# A three-helix minibinder against demethylmenaquinone methyltransferase

The starting design was a 91-residue, three-helix minibinder lying across a largely helical surface of demethylmenaquinone methyltransferase from Desulfovibrionaceae. All structures and binding changes described here were computed, not measured.

Target: MARPECASHTGASTHAEHGRRVADMFGRIAGWYDFLNHALSGGQDIYWRYRLARAARPEPGGLILDLAAGTMDVSVELLRQYPGCKVAALDFALPMLENGKAKKLKKGREELIFPVQADGRALPLPDDSMSAATIAFGIRNILPREAAYAEFLRVLKPGARLCILEFGTGSKRVWKGLYNFYLDKVLPFLGDRISGDPGAYRYLAETIKSFPDERALGEELLEAGFTRVYNVPMMSGIVYLHVAEAPGGRRSEAVPEEVVSKEEPAKKTAAKKAASKKKTAPKKAAKA

Starting design: EDFEEEEIDDIDEKFFELFMELRKLLIALIKKASKKTIKKFLESMAEIYEKYDEKIQESDDDKDVIEVFEEYIEELKDFIDFKKYILEKLS

Modelled complex:
């Protein structure tokens, strides 16, 4: 995370103090944060949440952890896709949860989504209790990330998935310049002019730029103890969906430690398209 | 339901194209439009967002979701194209 190390006087800042500053910042802009994110993303976060929730694959009727739930947009999508499940919606920023409660918890959902203020480095959840976990655009703000990974592994049932949604850090050169231009020149300008808290969006842009790229994040997950780690680029690498499984699943445990597979779903999609062409290719079918 | 990855890939490409067109429009708005105009633009986008967020939440299966995404993409594209046209006419 490229939080400008608030020049801690002699390193007095702690990870707890960092987390508190981040939560305070988001609390001050919670209402405008939601509005600006939807507008500046072009409204595509609906699509991103759909993909994130689809990857979670919880057990029927299980519990799902939505960490850094914010205004609970992901929690609601999880319920839509998995109506027999329940969601623990955790966020360090209480004002984000309060805003989400007012907007998202309709009658009935209040019995299925449980908002709880919590630190991602010390989850108030039992071991082996979550059938899936999600975190959308939040992991870059948890320091050290290794503490969050350890907590995810602790609370996830064997074989359960952790799914992470994060912005790309410019690993795909074709889009690096365009994406960084948007973050550097557009978002801070509009944030300065719209939100009344110009530093928050400039800070967010800097945080995204310093976040490890999709390969490095996958290596962090493998080092933490996750298995079957891979990522899916979205919108030509502007956003990445990372999937990691907690060890000890019902399947064979023969998955070795390995570098995060690059675009495994993309390879499967290409193979599927190639197989489809072989079966139904007009040229070959017409000749066969 | 069994959702074709090919249809998801198509939606992904369309959202990327919208992002690129939105980028062009935002740059032009920053250079040519008043703060009031920019704010109204962003409010209109938020209204379109809320409409389709509700439609997604009312959808039961992946086929319905894809149809809603197609509608959303088309409405956003039309909105962006209209604003580009208006902005060019004022320059």
């Amino acid at each position: 995370m490229a939080r400008p190390e608030c020049a801690s006087h002699t390193g007095a800042s702690t990870h707890a103090e960092h987390g508190r500053r981040v939560a305070d910042m988001f609390g001050r802009i919670a209402g405008w944060y939601d509005f600006l994110n939807h507008a500046l993303s072009g409204g595509q976060d609906i699509y991103w949440r759909y993909r994130l929730a689809r990857a979670a694959r919880p057990e029927p009727g299980g519990l799902i952890l939505d960490l850094a739930a914010g205004t609970m947009d992901v929690s609601v999508e999880l319920l839509r896709q998995y109506p027999g499940c329940k969601v623990a919606a955790l966020d360090f920023a209480l004002p984000m949860l309060e805003n989400g409660k007012a907007k998202k918890l309709k009658k009935g959902r209040e019995e299925l989504i449980f908002p709880v203020q919590a630190d991602g480095r010390a989850l108030p959840l039992p071991d082996d209790s979550m059938s899936a976990a999600t975190i959308a655009f939040g992991i870059r703000n948890i320091l050290p990330r290794e503490a969050a990974y350890a907590e995810f592994l602790r609370v996830l049932k064997p074989g359960a998935r952790l799914c992470i949604l994060e912005f790309g850090t410019g690993s795909k050169r074709v889009w690096k310049g365009l994406y960084n231009f948007y973050l550097d020149k557009v978002l801070p300008f509009l944030g300065d002019r719209i939100s009344g808290d110009p530093g928050a969006y400039r800070y967010l842009a800097e945080t995204i730029k310093s976040f490890p790229d999709e390969r490095a994040l996958g290596e962090e997950l493998l080092e933490a103890g996750f298995t079957r780690v891979y990522n899916v680029p979205m919108m030509s690498g502007i956003v990445y969906l990372h999937v990691a499984e907690a060890p000890g699943g019902r399947r064979s445990e023969a998955v070795p430690e390995e570098v995060v597979s690059k675009e495994e779903p993309a390879k499967k999609t290409a193979a599927k398209k190639a197989a489809s062409k072989k079966k139904t290719a007009p040229k070959k079918a017409a000749k066969a | 339901e069994d959702f074709e990855e090919e249809e998801i890939d198509d939606i992904d490409e369309k959202f990327f194209e919208l992002f690129m067109e939105l980028r062009k429009l935002l740059i032009a708005l920053i250079k040519k439009a008043s703060k009031k105009t920019i704010k109204k633009f962003l409010e209109s986008m938020a209204e379109i967002y809320e409409k389709y967020d509700e439609k997604i939440q009312e959808s039961d299966d992946d086929k319905d979701v894809i149809e809603v995404f197609e509608e959303y993409i088309e409405e956003l594209k039309d909105f962006i194209d209209f604003k580009k046209y208006i902005l060019e006419k004022l320059s």

Binder helix 1 ran from the target's Arg51 and Arg54, past Met235, to a hydrophobic stretch between Leu178 and Phe189. Helices 2 and 3 gathered around the target's Gly43 and Ile46.

## The aromatic side chains around target Ile46

The first mutant, L18V with Y49L, was predicted to bind more weakly than the starting design. Binder Tyr49 had hydrogen-bonded to the target's His38, Asp45 and Arg49, whereas leucine kept only packing against His38 and Gly43. Val18 lost a glancing contact with target Gln44, and helix 1 slipped off Ile238. Either mutation could have been responsible, and neither was kept.

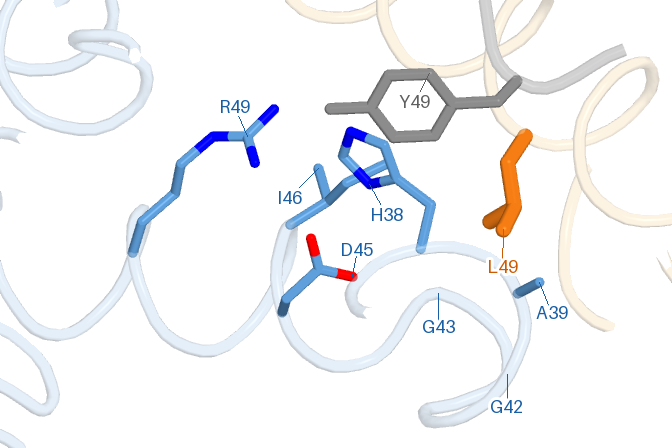
Y49L near target His38, Asp45 and Arg49, with the old side chain gray, the new one orange and target residues blue. Here and below, any dashes link polar atoms that lie close in one sampled model; the discussion ignores those that don't recur across predictions.

D12I with F69V was also disfavored by the calculation, and the binder adopted a different pose. Isoleucine could not reproduce Asp12's hydrogen bonds to target Tyr47 and the Met235 backbone, although its own backbone bonded to Gln44. Binder Phe69 had rested against the target's Ile46, Tyr47 and Tyr50, but valine made no lasting contact. Either loss might have unseated the binder.

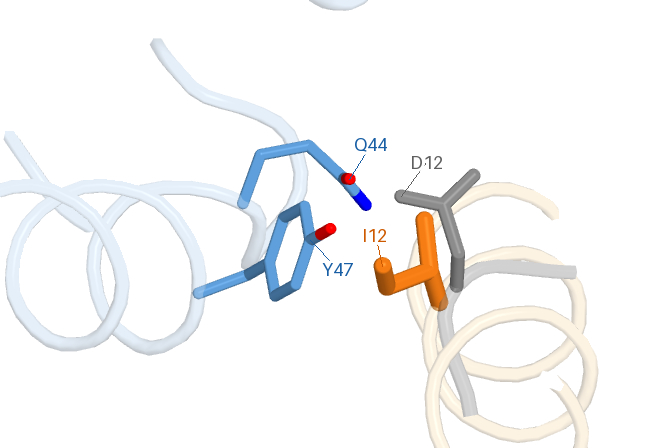
D12I near target Gln44 and Tyr47, with the old binder laid onto the new pose.

## The middle of helix 1

E1M with R23M was predicted to be advantageous, and this mutant became the parent, the design on which further mutations were made. Position 1 stayed clear of the target. Arg23 had touched only target Leu178, while methionine also reached Tyr179 and Tyr182, and binder Lys24, Ile27 and Lys35 gained contacts. A flexible, uncharged side chain plausibly suited this hydrophobic patch better, though the two mutations were not tested apart.

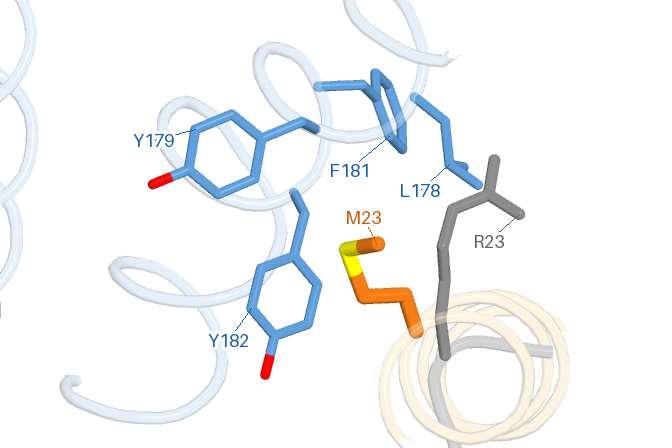
R23M beside target Leu178, Tyr179, Phe181 and Tyr182.

With L22H and V65A added, predicted binding was stronger again, and both passed into the parent. Leu22 had only grazed the target's Ser41 and Gly42. Histidine packed against Gly42 and hydrogen-bonded to the Ala39 backbone, while binder residue 65 stayed against target Tyr50 despite shrinking. The new bond offered a possible explanation, since a polar ring can satisfy exposed backbone as leucine cannot.

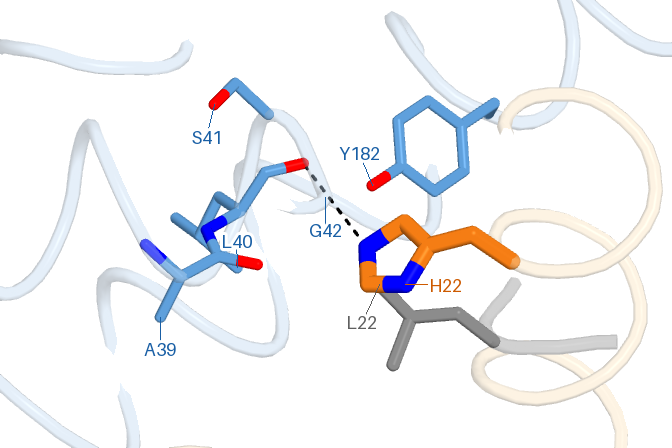
L22H beside target Ala39, Ser41 and Gly42.

## The target's arginine patches

I8E with Y72H was predicted to be damaging. Ile8 had lain against the target's Arg51 and Arg54, and glutamate formed salt bridges with both, plus hydrogen bonds to Tyr47 and Tyr50. However, His72 lost tyrosine's bond to the target's Gly43 backbone and its packing against Ile46. Binder Glu5 also lost its salt bridge to Arg54, and Asp12 its bond to Tyr47. The new charge pairs may simply not have repaid these losses.

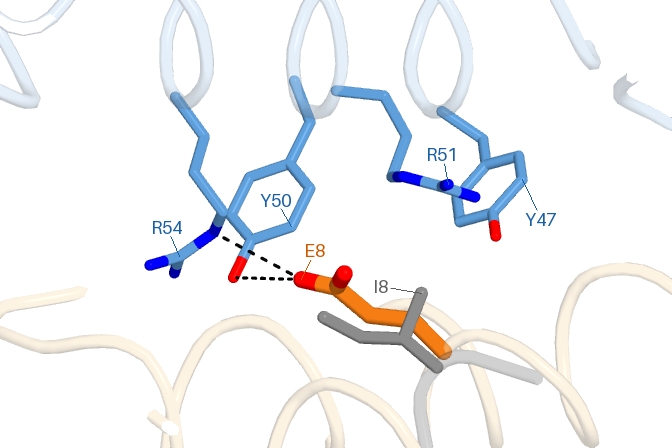
I8E among target Tyr47, Tyr50, Arg51 and Arg54.

M45L with Q57L was predicted to be tolerated, without a gain that would replace the parent. Leu45 kept methionine's contact with target Gly42 and added His38. Leu57 still touched target Val76 but gave up glutamine's hydrogen bond to Arg109, suggesting that this bond was either minor or offset by the added packing.

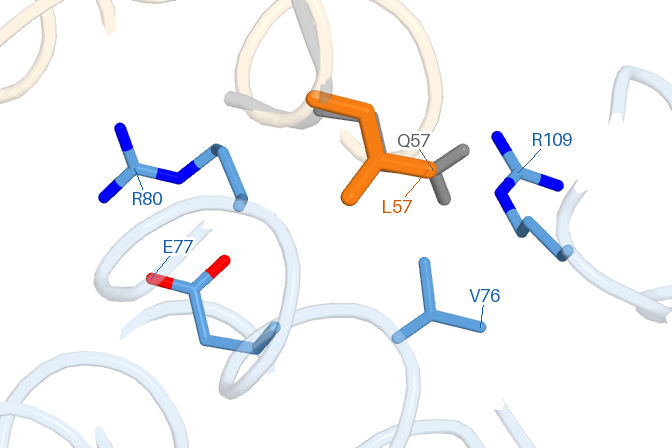
Q57L near target Val76, Arg80 and Arg109.

## The hydrophobic stretch from target Trp175 to Leu190

E4I and M20F together left predicted binding about the same and were not retained. Residue 4 only brushed target Arg54 in either form. Phe20 met the same target residues as methionine, Trp175 and Leu178, so the aromatic ring apparently found nothing more to engage.

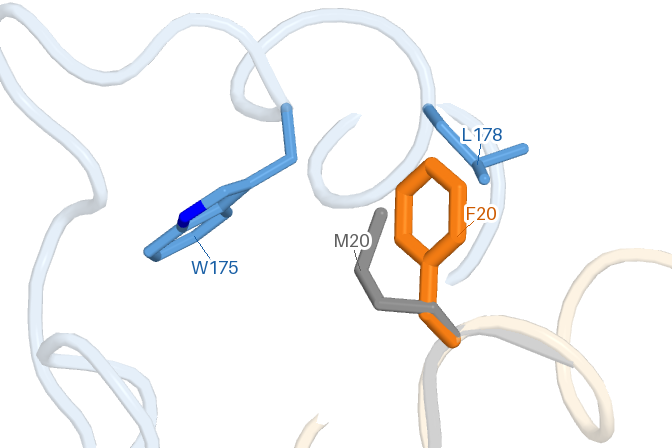
M20F against target Trp175 and Leu178, with the old binder laid onto the new pose.

The K24A, I30V mutant was expected to bind about as well as the parent, which stayed in place. Alanine gave up lysine's contact with target Leu178. Valine no longer reached target Val186 but still lay against Phe189 and Leu190, so this end of the interface seemed to allow a little trimming.

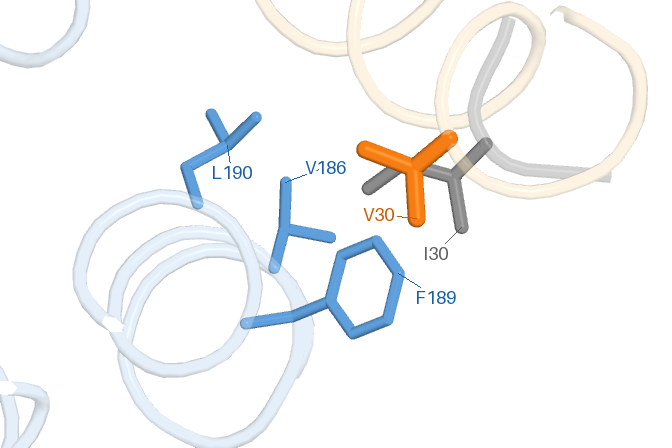
I30V near target Val186, Phe189 and Leu190.

K24E with E43D was predicted to be harmless but was not carried forward. Binder residue 24 drew back from target Leu178, and residue 43 from Phe35. Both original contacts had set a charged side chain against a hydrophobic one and probably contributed little.

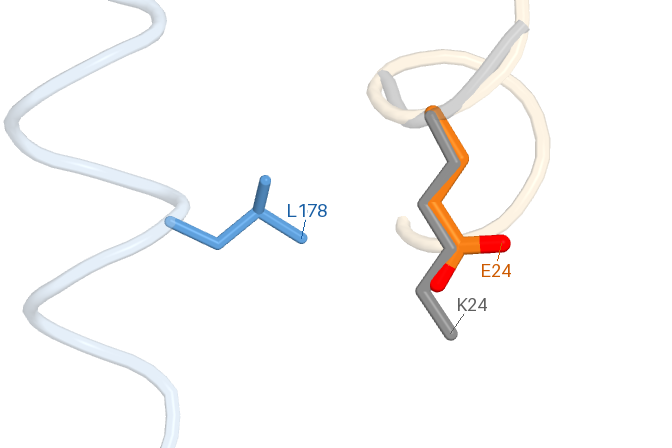
K24E beside target Leu178.

## Around target Gln44 and Asp45

The calculation neither favored nor disfavored L18A with K77I, and the parent was unchanged. Alanine skimmed target Gln44 just as leucine had, and binder residue 77 had no persistent partner in either form. A large side chain therefore seemed unnecessary at position 18.

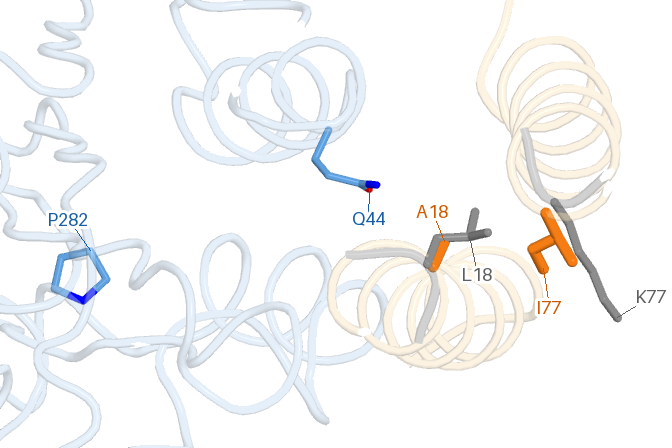
L18A and K77I, shown with target Gln44 and Pro282.

D9E with Y49A was predicted to be tolerated, though it was not adopted. Residue 9 lost only fleeting contacts near the target's C terminus. Ala49 shed all of tyrosine's hydrogen bonds and touched only target His38, which binder Ala46 now also met. Tyr49's polar network thus appeared dispensable, making its loss a poor explanation for the weaker prediction with L18V and Y49L. The contacts did not reveal why alanine was accepted at each position while that pair was not.

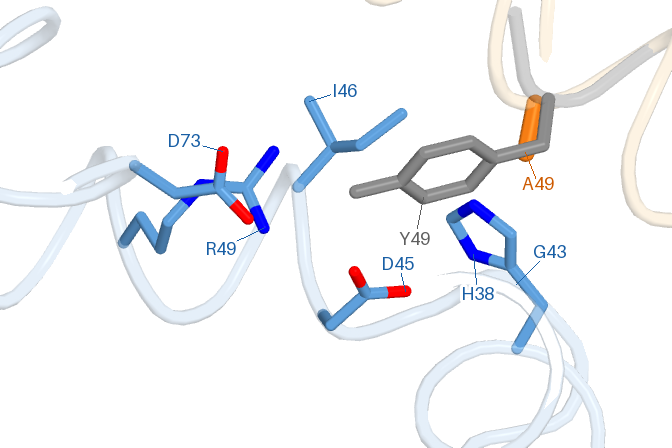
Y49A near target His38, Asp45, Ile46 and Arg49.

## The polar rim

Predicted binding held steady with E5Q and Q57F, and neither was kept. Gln5 lost glutamate's salt bridge to target Arg54. Phe57 stayed on target Val76 and replaced the hydrogen bond to Arg109 with packing. As with Q57L, that bond did not appear essential.

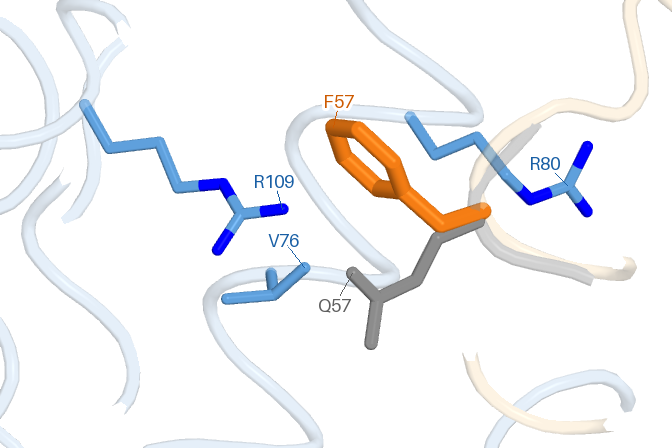
Q57F beside target Val76, Arg80 and Arg109.

D9E with A65V was likewise predicted to be neutral, leaving the parent as it was. Glu9 merely grazed different residues in the target's tail, and the restored Val65 contacted target Tyr50 as alanine had. Since undoing V65A had no evident cost here, L22H was the likelier source of that pair's earlier gain.

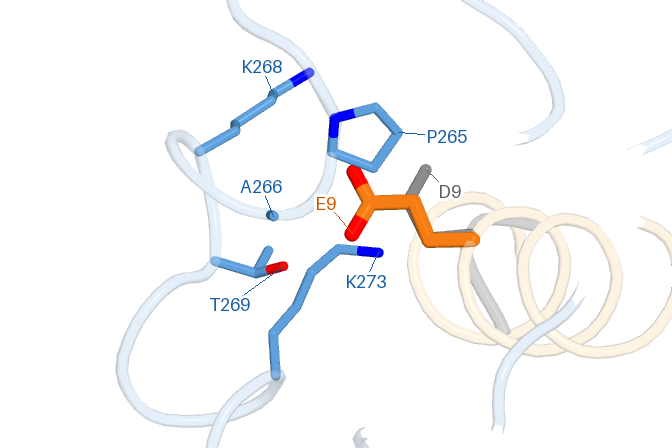
D9E near target Ala266, Lys268 and Lys273.

## The phenylalanines of helices 1 and 3

F19L with F82Q was predicted to be harmless, but no better than the parent. Leu19 lost target Ser41 while retaining Gln44, Met235 and Ile238, and binder residue 82 remained off the interface. Binder Met20 also let go of target Trp175 and Leu178, and Met23 of Tyr179. Leucine apparently supplied enough hydrophobic bulk at position 19.

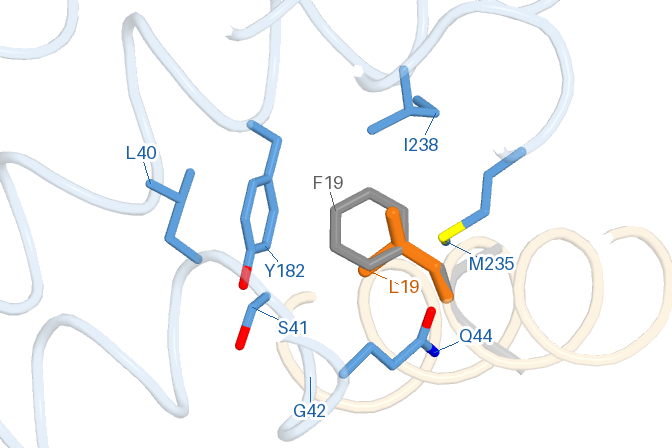
F19L among target Ser41, Gln44, Met235 and Ile238.

The D60Q, F69V mutant was expected to be a far weaker binder. Residue 60 lost only a faint contact with target Arg80, but Val69 again failed to reach Ile46, Tyr47 and Tyr50. Binder Glu5, Ser59 and Asp62 also lost polar links to target Arg54, Arg80 and Tyr50, respectively. Both mutants containing F69V were disfavored, which suggested that the ring anchored helix 3, although F69V was never tested alone and the loop mutation could have contributed.

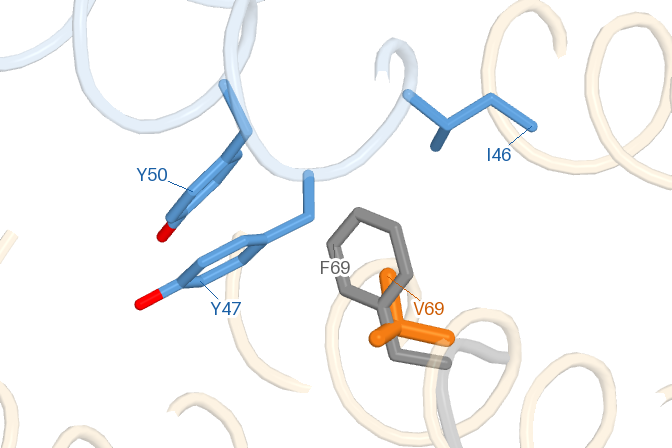
F69V opposite target Ile46, Tyr47 and Tyr50.

## The interface as a whole

The best design carried E1M, L22H, R23M and V65A. It had a confidently modelled interface and was predicted to bind more strongly than the starting design.

Final design: MDFEEEEIDDIDEKFFELFMEHMKLLIALIKKASKKTIKKFLESMAEIYEKYDEKIQESDDDKDAIEVFEEYIEELKDFIDFKKYILEKLS

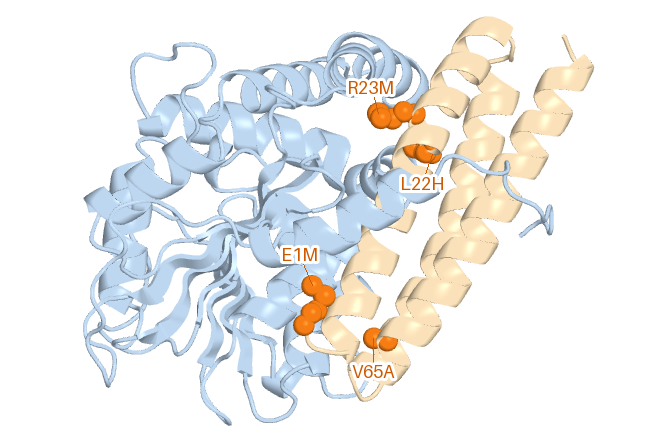
The final complex, with the target pale blue, the binder pale orange and the side chains changed from the start as orange spheres.

The predictions favored a binder whose helix 1 laid hydrophobic side chains along the target. Phe15, Phe16 and either phenylalanine or leucine at 19 covered target Met235, while Met23, Leu26, Ile27 and Ile30 followed the stretch from Leu178 to Leu190. The gains accompanied an uncharged, flexible residue at 23 and a histidine at 22 able to bond to the target's backbone.

The calculations also favored keeping a large aromatic at binder position 69, along with Ile8, Asp12 and Tyr72, although that evidence came from paired mutations. They argued against shrinking Phe69, removing the hydrogen bonds of Asp12 or Tyr72, or combining Val18 with Leu49. Peripheral positions such as 5, 24, 43 and 57 were permissive, and extra salt bridges to the target's arginines did not ensure stronger predicted binding.